# A minibinder against a Serrasalmidae thiosulfate:glutathione sulfurtransferase

Target sequence: MTVFSALWRISSAIKPFSSIYYYGGVTSGRGLRTSAVKCSEDPAKRDSVVTLEQLKAMLASRNIQLFDVRNPEEFQAGHIPTAVNIPLKQLEESLQLPPKAFERRFQVKVPKKEDENIVFHCQTGRRSLTALEIALRLGFSRACHYAGGYSEWAEKEKQ

Starting binder: SEEARLSLLEEGKDFRMNLRGQIREYEEEYKQVSSGIEKASYKYSIMLLKAMLELTEMMIKILQ

Computed backbone of the complex, before any changes:
Amino acid sequence: MTVFSALWRISSAIKPFSSIYYYGGVTSGRGLRTSAVKCSEDPAKRDSVVTLEQLKAMLASRNIQLFDVRNPEEFQAGHIPTAVNIPLKQLEESLQLPPKAFERRFQVKVPKKEDENIVFHCQTGRRSLTALEIALRLGFSRACHYAGGYSEWAEKEKQ
Amino acid sequence: SEEARLSLLEEGKDFRMNLRGQIREYEEEYKQVSSGIEKASYKYSIMLLKAMLELTEMMIKILQ
């Protein structure tokens, strides 16, 4: 264990009290939601959360539509291979673009509602949970998020 | 050894990037919350992370 790995664990424990993930999952104002989006109703059915190992398998098989919802500066500083940057603020609008407009902007085809390989991620998992909530509301019923985010990816890739 | 120093320096640079991302994420969320309790919680968390960032910058300088 290095000093930086210890500091990394401390930093990941620094979490503000926040209602954003309960009320602020919508981008255009107050969304009234009576229940939080749940990654899984049943622990044995954790279809909405992708582990690092599952992410690596999906990347290796090239069977993934990976969306990084961090801002562009974060993405340019380093990102997971094959990830497409769609900043969270633009996600709801972007997913509702006509297919050709989406393809022109992001240089990949727009995901289909039934696709099972849609994965959102951010730096530490907070924004990607919001991204997942947006996608589920728009009908992408099989979308998932990688909760470990770029922070976990980058740390594990150095090991 | 020089190899150990360079490896630790690279770990430090990676951690610095993570801290900057975490701070940016919380600063963005801070703009979205309106409760005084939530704002204070965000300001405290951001302050702690920025202090860790300053410490990390000094350690990187020492290792260079």
């Amino acid at each position: 264990m290095t000093v930086f790995s210890a500091l990394w664990r401390i930093s990941s424990a620094i979490k503000p009290f926040s209602s954003i993930y309960y009320y602020g999952g919508v981008t255009s104002g107050r969304g009234l939601r009576t229940s939080a989006v749940k990654c899984s109703e049943d622990p044995a059915k954790r279809d909405s959360v992708v582990t690092l190992e599952q992410l690596k398998a999906m990347l290796a098989s090239r069977n993934i539509q990976l969306f990084d919802v961090r801002n562009p500066e974060e993405f340019q500083a380093g990102h997971i291979p094959t990830a497409v940057n769609i900043p969270l603020k633009q996600l709801e609008e972007s997913l509702q673009l006509p297919p050709k407009a989406f393809e022109r902007r992001f240089q990949v085809k727009v995901p289909k509602k039934e696709d099972e390989n849609i994965v959102f991620h951010c730096q530490t998992g907070r924004r990607s949970l919001t991204a997942l909530e947006i996608a589920l509301r728009l009908g992408f019923s099989r979308a998932c998020h990688y909760a470990g985010g770029y922070s976990e990816w980058a740390e594990k890739e150095k090991q | 050894s020089e190899e150990a120093r360079l490896s630790l320096l690279e770990e430090g640079k990676d951690f610095r990037m993570n801290l900057r991302g975490q701070i940016r994420e919380y600063e963005e969320e801070y703009k979205q919350v309106s409760s005084g309790i939530e704002k204070a919680s965000y300001k405290y968390s951001i302050m702690l992370l920025k202090a860790m960032l300053e410490l990390t910058e000094m350690m990187i300088k020492i290792l260079q």

The 64-residue binder lays two helices against the target's largely hydrophobic N-terminal stretch and a polar patch spanning Q123 to R127. All structures and binding outcomes are computed, and none has been measured. Each round is compared with the template, the best design so far.

## 1. Positions 19 and 49

Swapping L to K at position 19 and L to R at position 49 decreases predicted affinity. Binder L19 only grazes target S11, while L49 rests against target S11 and I14. The variant has no reliable pose, perhaps because charges suit these greasy positions poorly.

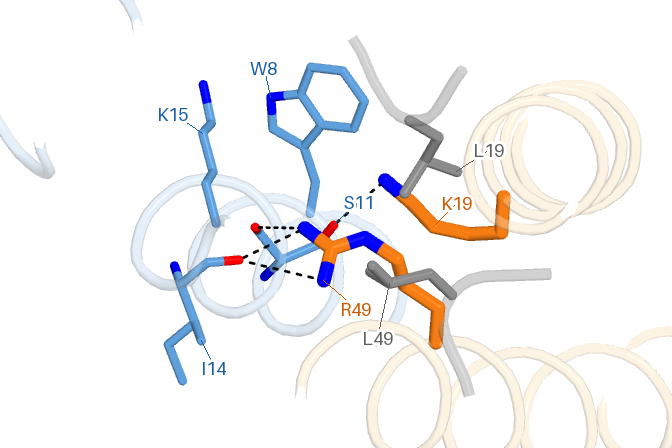
L19K and L49R near target W8, S11, I14 and K15, with old side chains gray, new ones orange and target residues blue. The close-ups each come from a single predicted structure, whose polar contacts are dashed; the text counts only contacts that most of the models share.

## 2. Position 28

The E to K mutant at position 28 looks like a wash in the model. Neither side chain holds a steady target contact here, which may explain the tolerance.

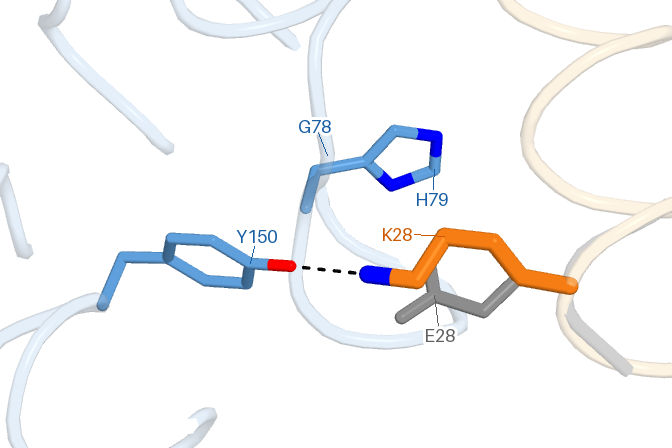
E28K near target G78, H79 and Y150, with the old binder overlaid on the new pose.

## 3. Positions 17 and 26

M to K at position 17 with Y to N at position 26: no change in predicted binding. The binder loses contact with target A77 at 17, and with R126 and the I14 backbone at 26. The pose shifts, and the contacts do not explain why these losses are tolerated.

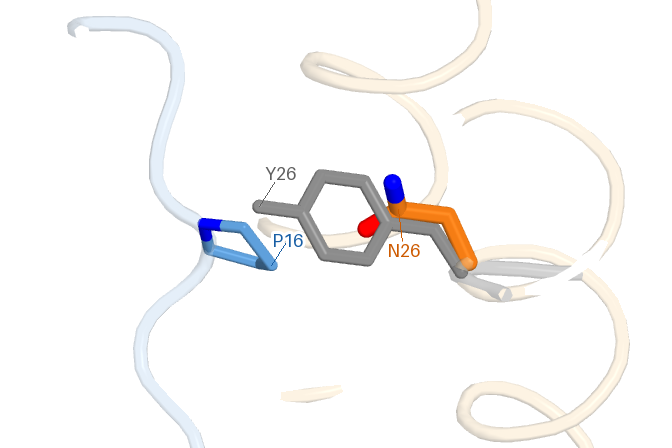
Y26N near target P16, with the old binder overlaid on the new pose.

## 4. Positions 24 and 25

Swapping R to E at position 24 and E to D at position 25 greatly increases predicted affinity. Binder R24 hardly reaches the target, whereas E24 lies against target R127. Binder D25 keeps the salt bridge to R127 and hydrogen bond to T124, and adds bonds to the target backbone at T124 and G125.

The shorter acid may fit this loop better, and the charge reversal may suit the nearby arginines, but their contributions cannot be separated. This becomes the template.

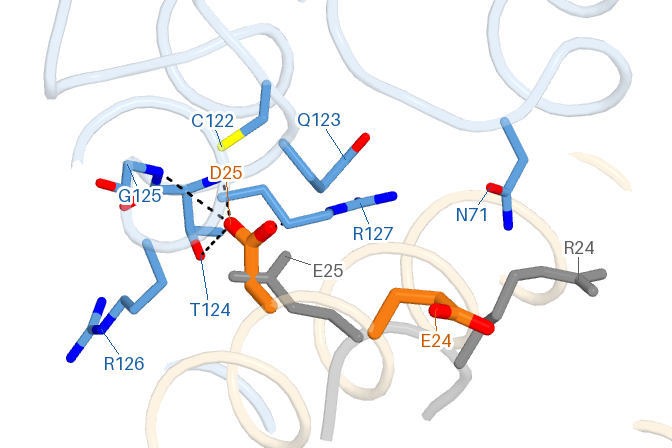
R24E and E25D near target N71 and C122 through R127.

## 5. Positions 20 and 28

The mutant with R to N at position 20 and E to K at position 28 looks like a large predicted step backward. Position 20 has no steady target contact either way. In this template, however, binder E28 touches target L88 and R127 and hydrogen-bonds to T130. Lysine loses all of this, plausibly making a previously harmless swap costly.

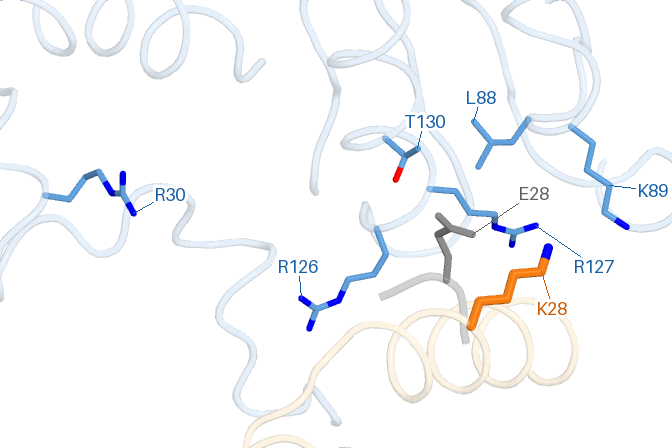
E28K near target R30, L88, K89, R126, R127 and T130.

## 6. Position 28

E to M at position 28: a much worse predicted binder. Methionine holds no steady contact, and binder D25 loses its bond to the target G125 backbone. Even without adding a positive charge, removing this acid appears costly.

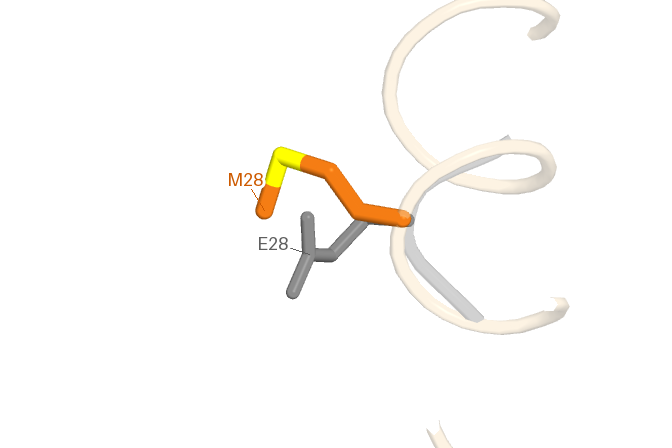
E28M, with the old binder overlaid on the new pose and no target residue close enough to draw.

## 7. Position 19

Swapping L to I at position 19 sharply decreases predicted affinity. Both residues merely brush target S11, so the contacts offer no explanation. Isoleucine's branching near the backbone might disturb the binder's own helix packing.

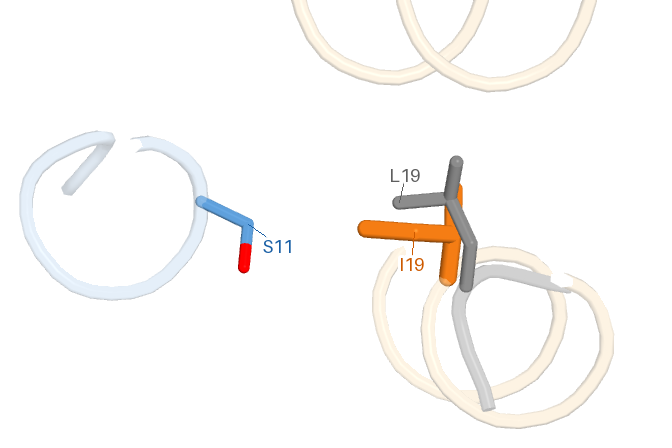
L19I near target S11.

## 8. Position 29

The E to A mutant at position 29 looks like an improvement in the model. Alanine gives up a hydrogen bond to target S28 and a salt bridge to R30 but still touches R126. Binder D25 gains contact with target Q123 and a bond to the R126 backbone, suggesting that the smaller residue lets the helix settle against the loop. This becomes the template.

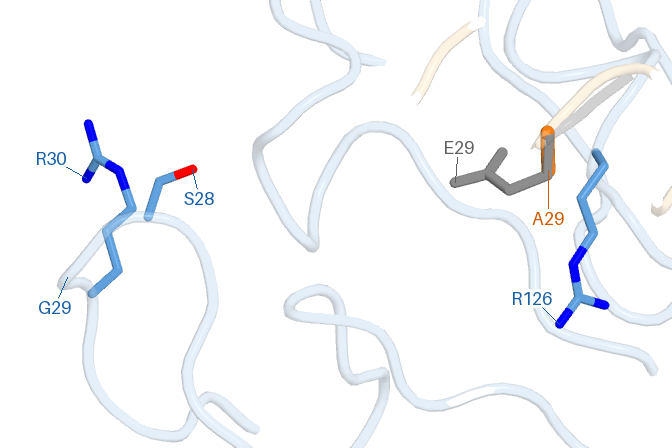
E29A near target S28, G29, R30 and R126.

## 9. Positions 32 and 45

Q to E at position 32 with S to A at position 45: a worse predicted binder. Position 32 trades a glancing contact with target T130 for contact with R30, while 45 stays on target P16. The contacts do not explain the decline.

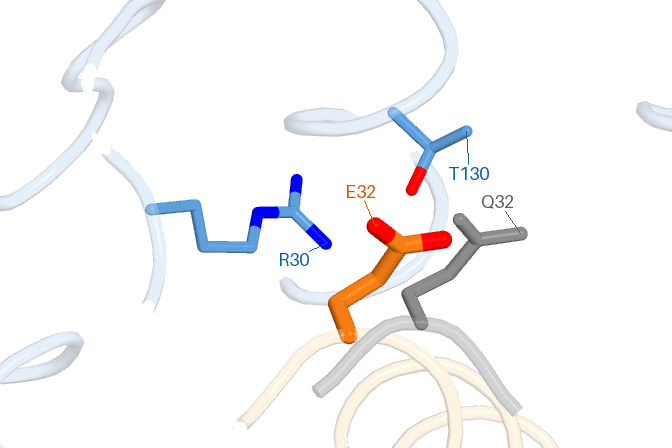
Q32E near target R30 and T130.

## 10. Positions 42 and 48

Swapping Y to A at position 42 and L to M at position 48 greatly decreases predicted affinity. Binder Y42 covers target P16 and hydrogen-bonds to R126, whereas alanine scarcely reaches P16. Binder M48 retains contact with target I14, so the missing tyrosine is the likelier cause, though it is not tested alone.

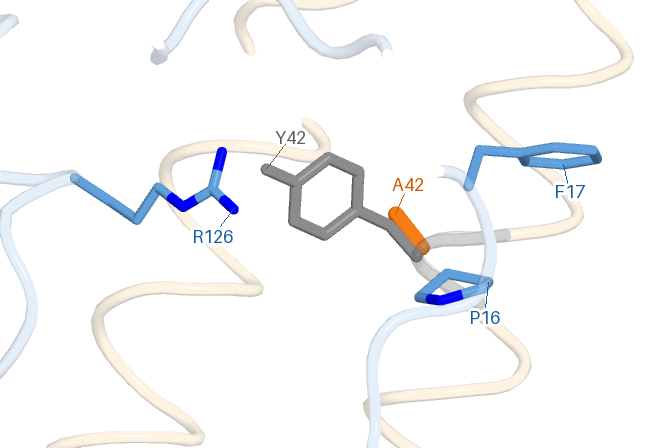
Y42A near target P16, F17 and R126.

## 11. Position 28

The E to M mutant at position 28, made on the current template, looks like a large predicted step backward. Methionine touches target R127 but loses L88 and T130, and binder D25 loses bonds to the target backbone at G125 and R126. Binder E28 may help hold D25 in place.

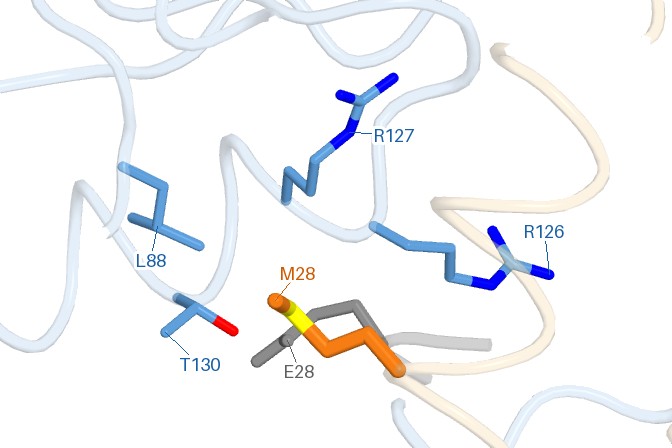
E28M near target L88, R126, R127 and T130.

## 12. Positions 24 and 52

E to Y at position 24 with M to V at position 52: a much worse predicted binder. In the template, binder E24 skims target N71 and R127, and M52 meets target L7, I10 and S11. No dependable pose emerges, so either the bulky ring or the shortened side chain could be responsible.

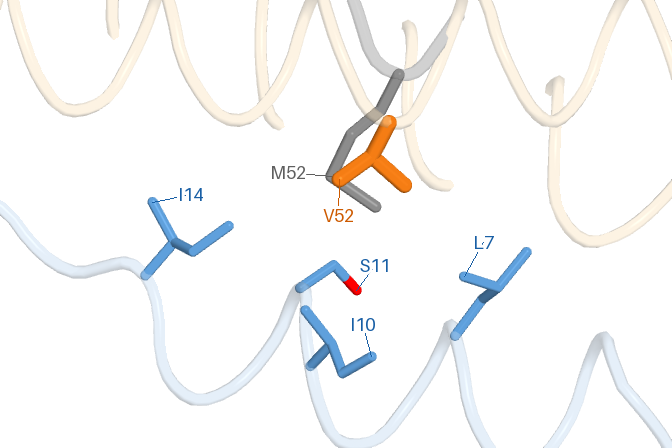
M52V near target L7, I10, S11 and I14.

## 13. Positions 45 and 49

Swapping S to L at position 45 and L to I at position 49 decreases predicted affinity. Binder L45 reaches target I14 as well as P16, but I49 loses hold of target S11 and I14. Binder Q22 and D25 also lose bonds to the target backbone, hinting that the redistributed bulk unsettles the fit.

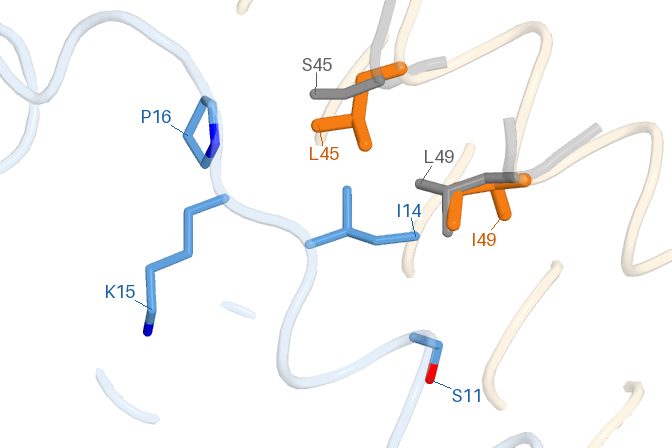
S45L and L49I near target S11, I14, K15 and P16.

## 14. Positions 25 and 49

The mutant with D to E at position 25 and L to K at position 49 looks like a large predicted step backward. It lengthens the acid bonded to the target's T124 to R126 backbone and puts a charge where leucine meets target I14. As in round 1, a design charged at 49 has no reliable pose, though neither round isolates that swap.

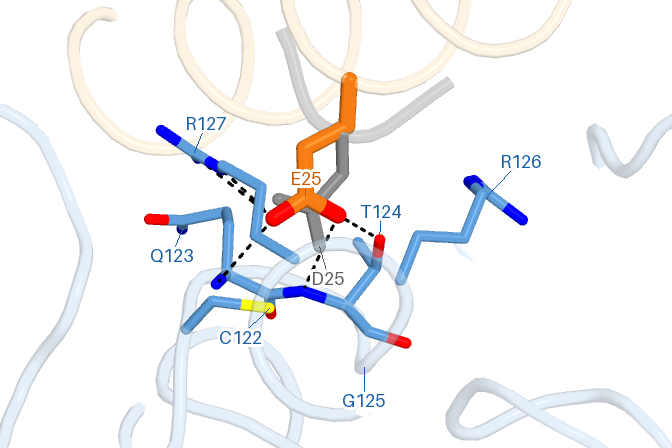
D25E near target C122 through R127.

## 15. Position 8

L to I at position 8: no change in predicted binding. Isoleucine loses target T2 but keeps F4, which may be the more important partner.

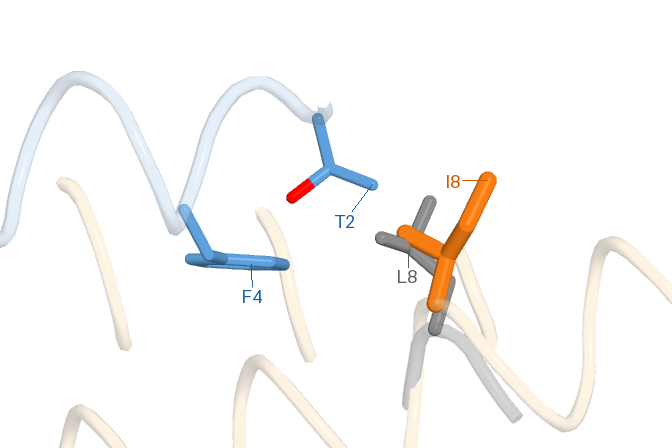
L8I near target T2 and F4.

## 16. Positions 12 and 26

Swapping G to V at position 12 and Y to F at position 26 leaves predicted affinity about the same. Binder V12 meets target F4 more fully, while binder L8 and E11 lose target T2. Binder F26 cannot hydrogen-bond to the target I14 backbone but touches I14, P16 and R126. The hydroxyl seems dispensable, consistent with round 3.

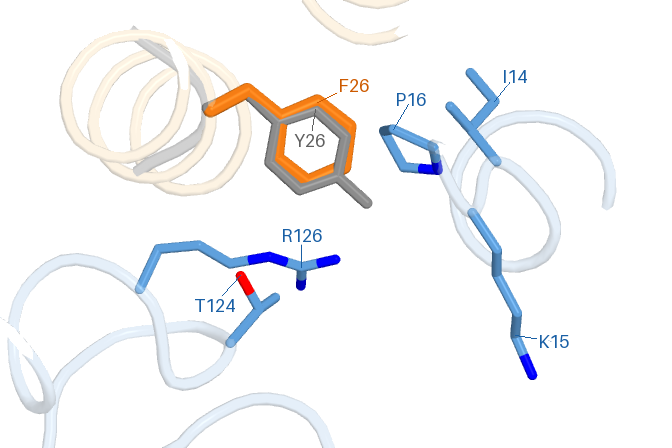
Y26F near target I14, K15, P16, T124 and R126.

## 17. Positions 17 and 24

The mutant with M to I at position 17 and E to Q at position 24 looks like a wash in the model. Binder I17 adds target A77 to its contacts with E73 and E74, and Q24 hydrogen-bonds to target N71 and R127. Binder D25 loses its bond to the target R126 backbone, perhaps offsetting these gains.

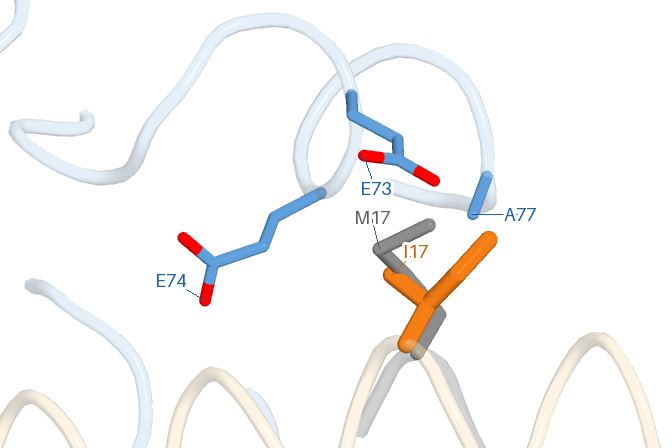
M17I near target E73, E74 and A77.

## 18. Positions 45 and 52

S to A at position 45 with M to I at position 52: a better predicted binder. Binder A45 stays on target P16, while I52 keeps target S11 but loses L7 and I10. The contacts do not explain the gain. Alanine's preference for helices could help, but it also appears in the weaker design of round 9. Both swaps are kept.

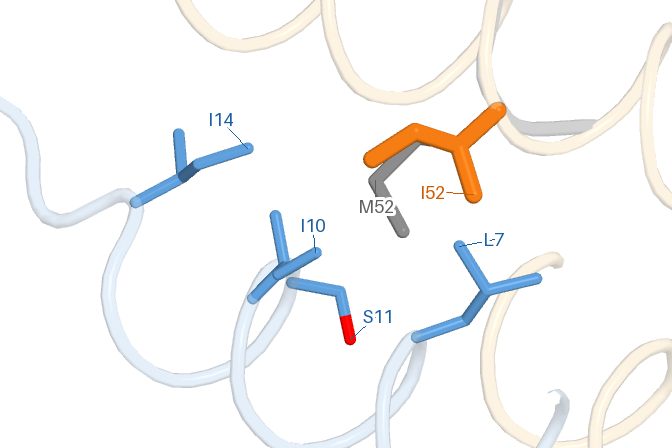
M52I near target L7, I10, S11 and I14.

## What the predictions favor

The best design comes from round 18 and is predicted to bind far better than the start, with a confidently modelled interface. It carries E24, D25, A29, A45 and I52.

Final binder: SEEARLSLLEEGKDFRMNLRGQIEDYEEAYKQVSSGIEKASYKYAIMLLKAILELTEMMIKILQ

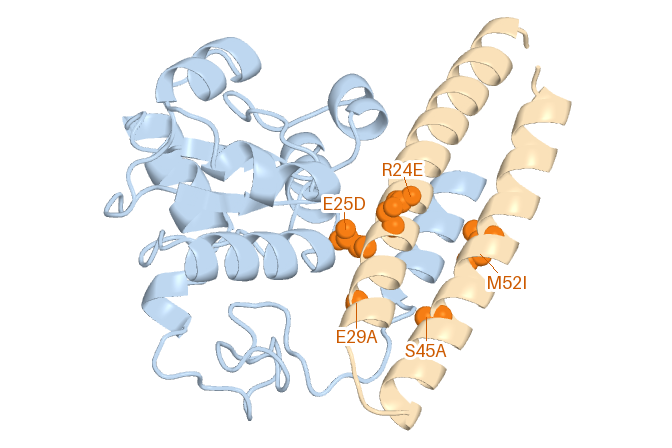
The final complex, with the target pale blue, the binder pale orange and side chains that differ from the start as orange spheres.

At the target's C122 to R127 segment, the predictions favor a short acid at binder position 25, bonded to the backbone and paired with target R127. Around it, they favor E28 reaching target T130, a small residue at 29, and E or Q at 24.

Along the target's N-terminal stretch, hydrophobic binder residues 8, 15, 59 and 63 cover target F4, while L48 and L49 meet target I14. At target P16, the favored designs place a small residue at binder position 45 and Y at 42, which also bonds to target R126. Binder positions 8, 17 and 26 tolerate some change.

The clearest swaps to avoid are replacing binder E28 once it engages the target and putting I at 19. Paired swaps also caution against a positive charge at 49 or removing the ring at 42. Extra contacts alone do not reliably improve predicted binding.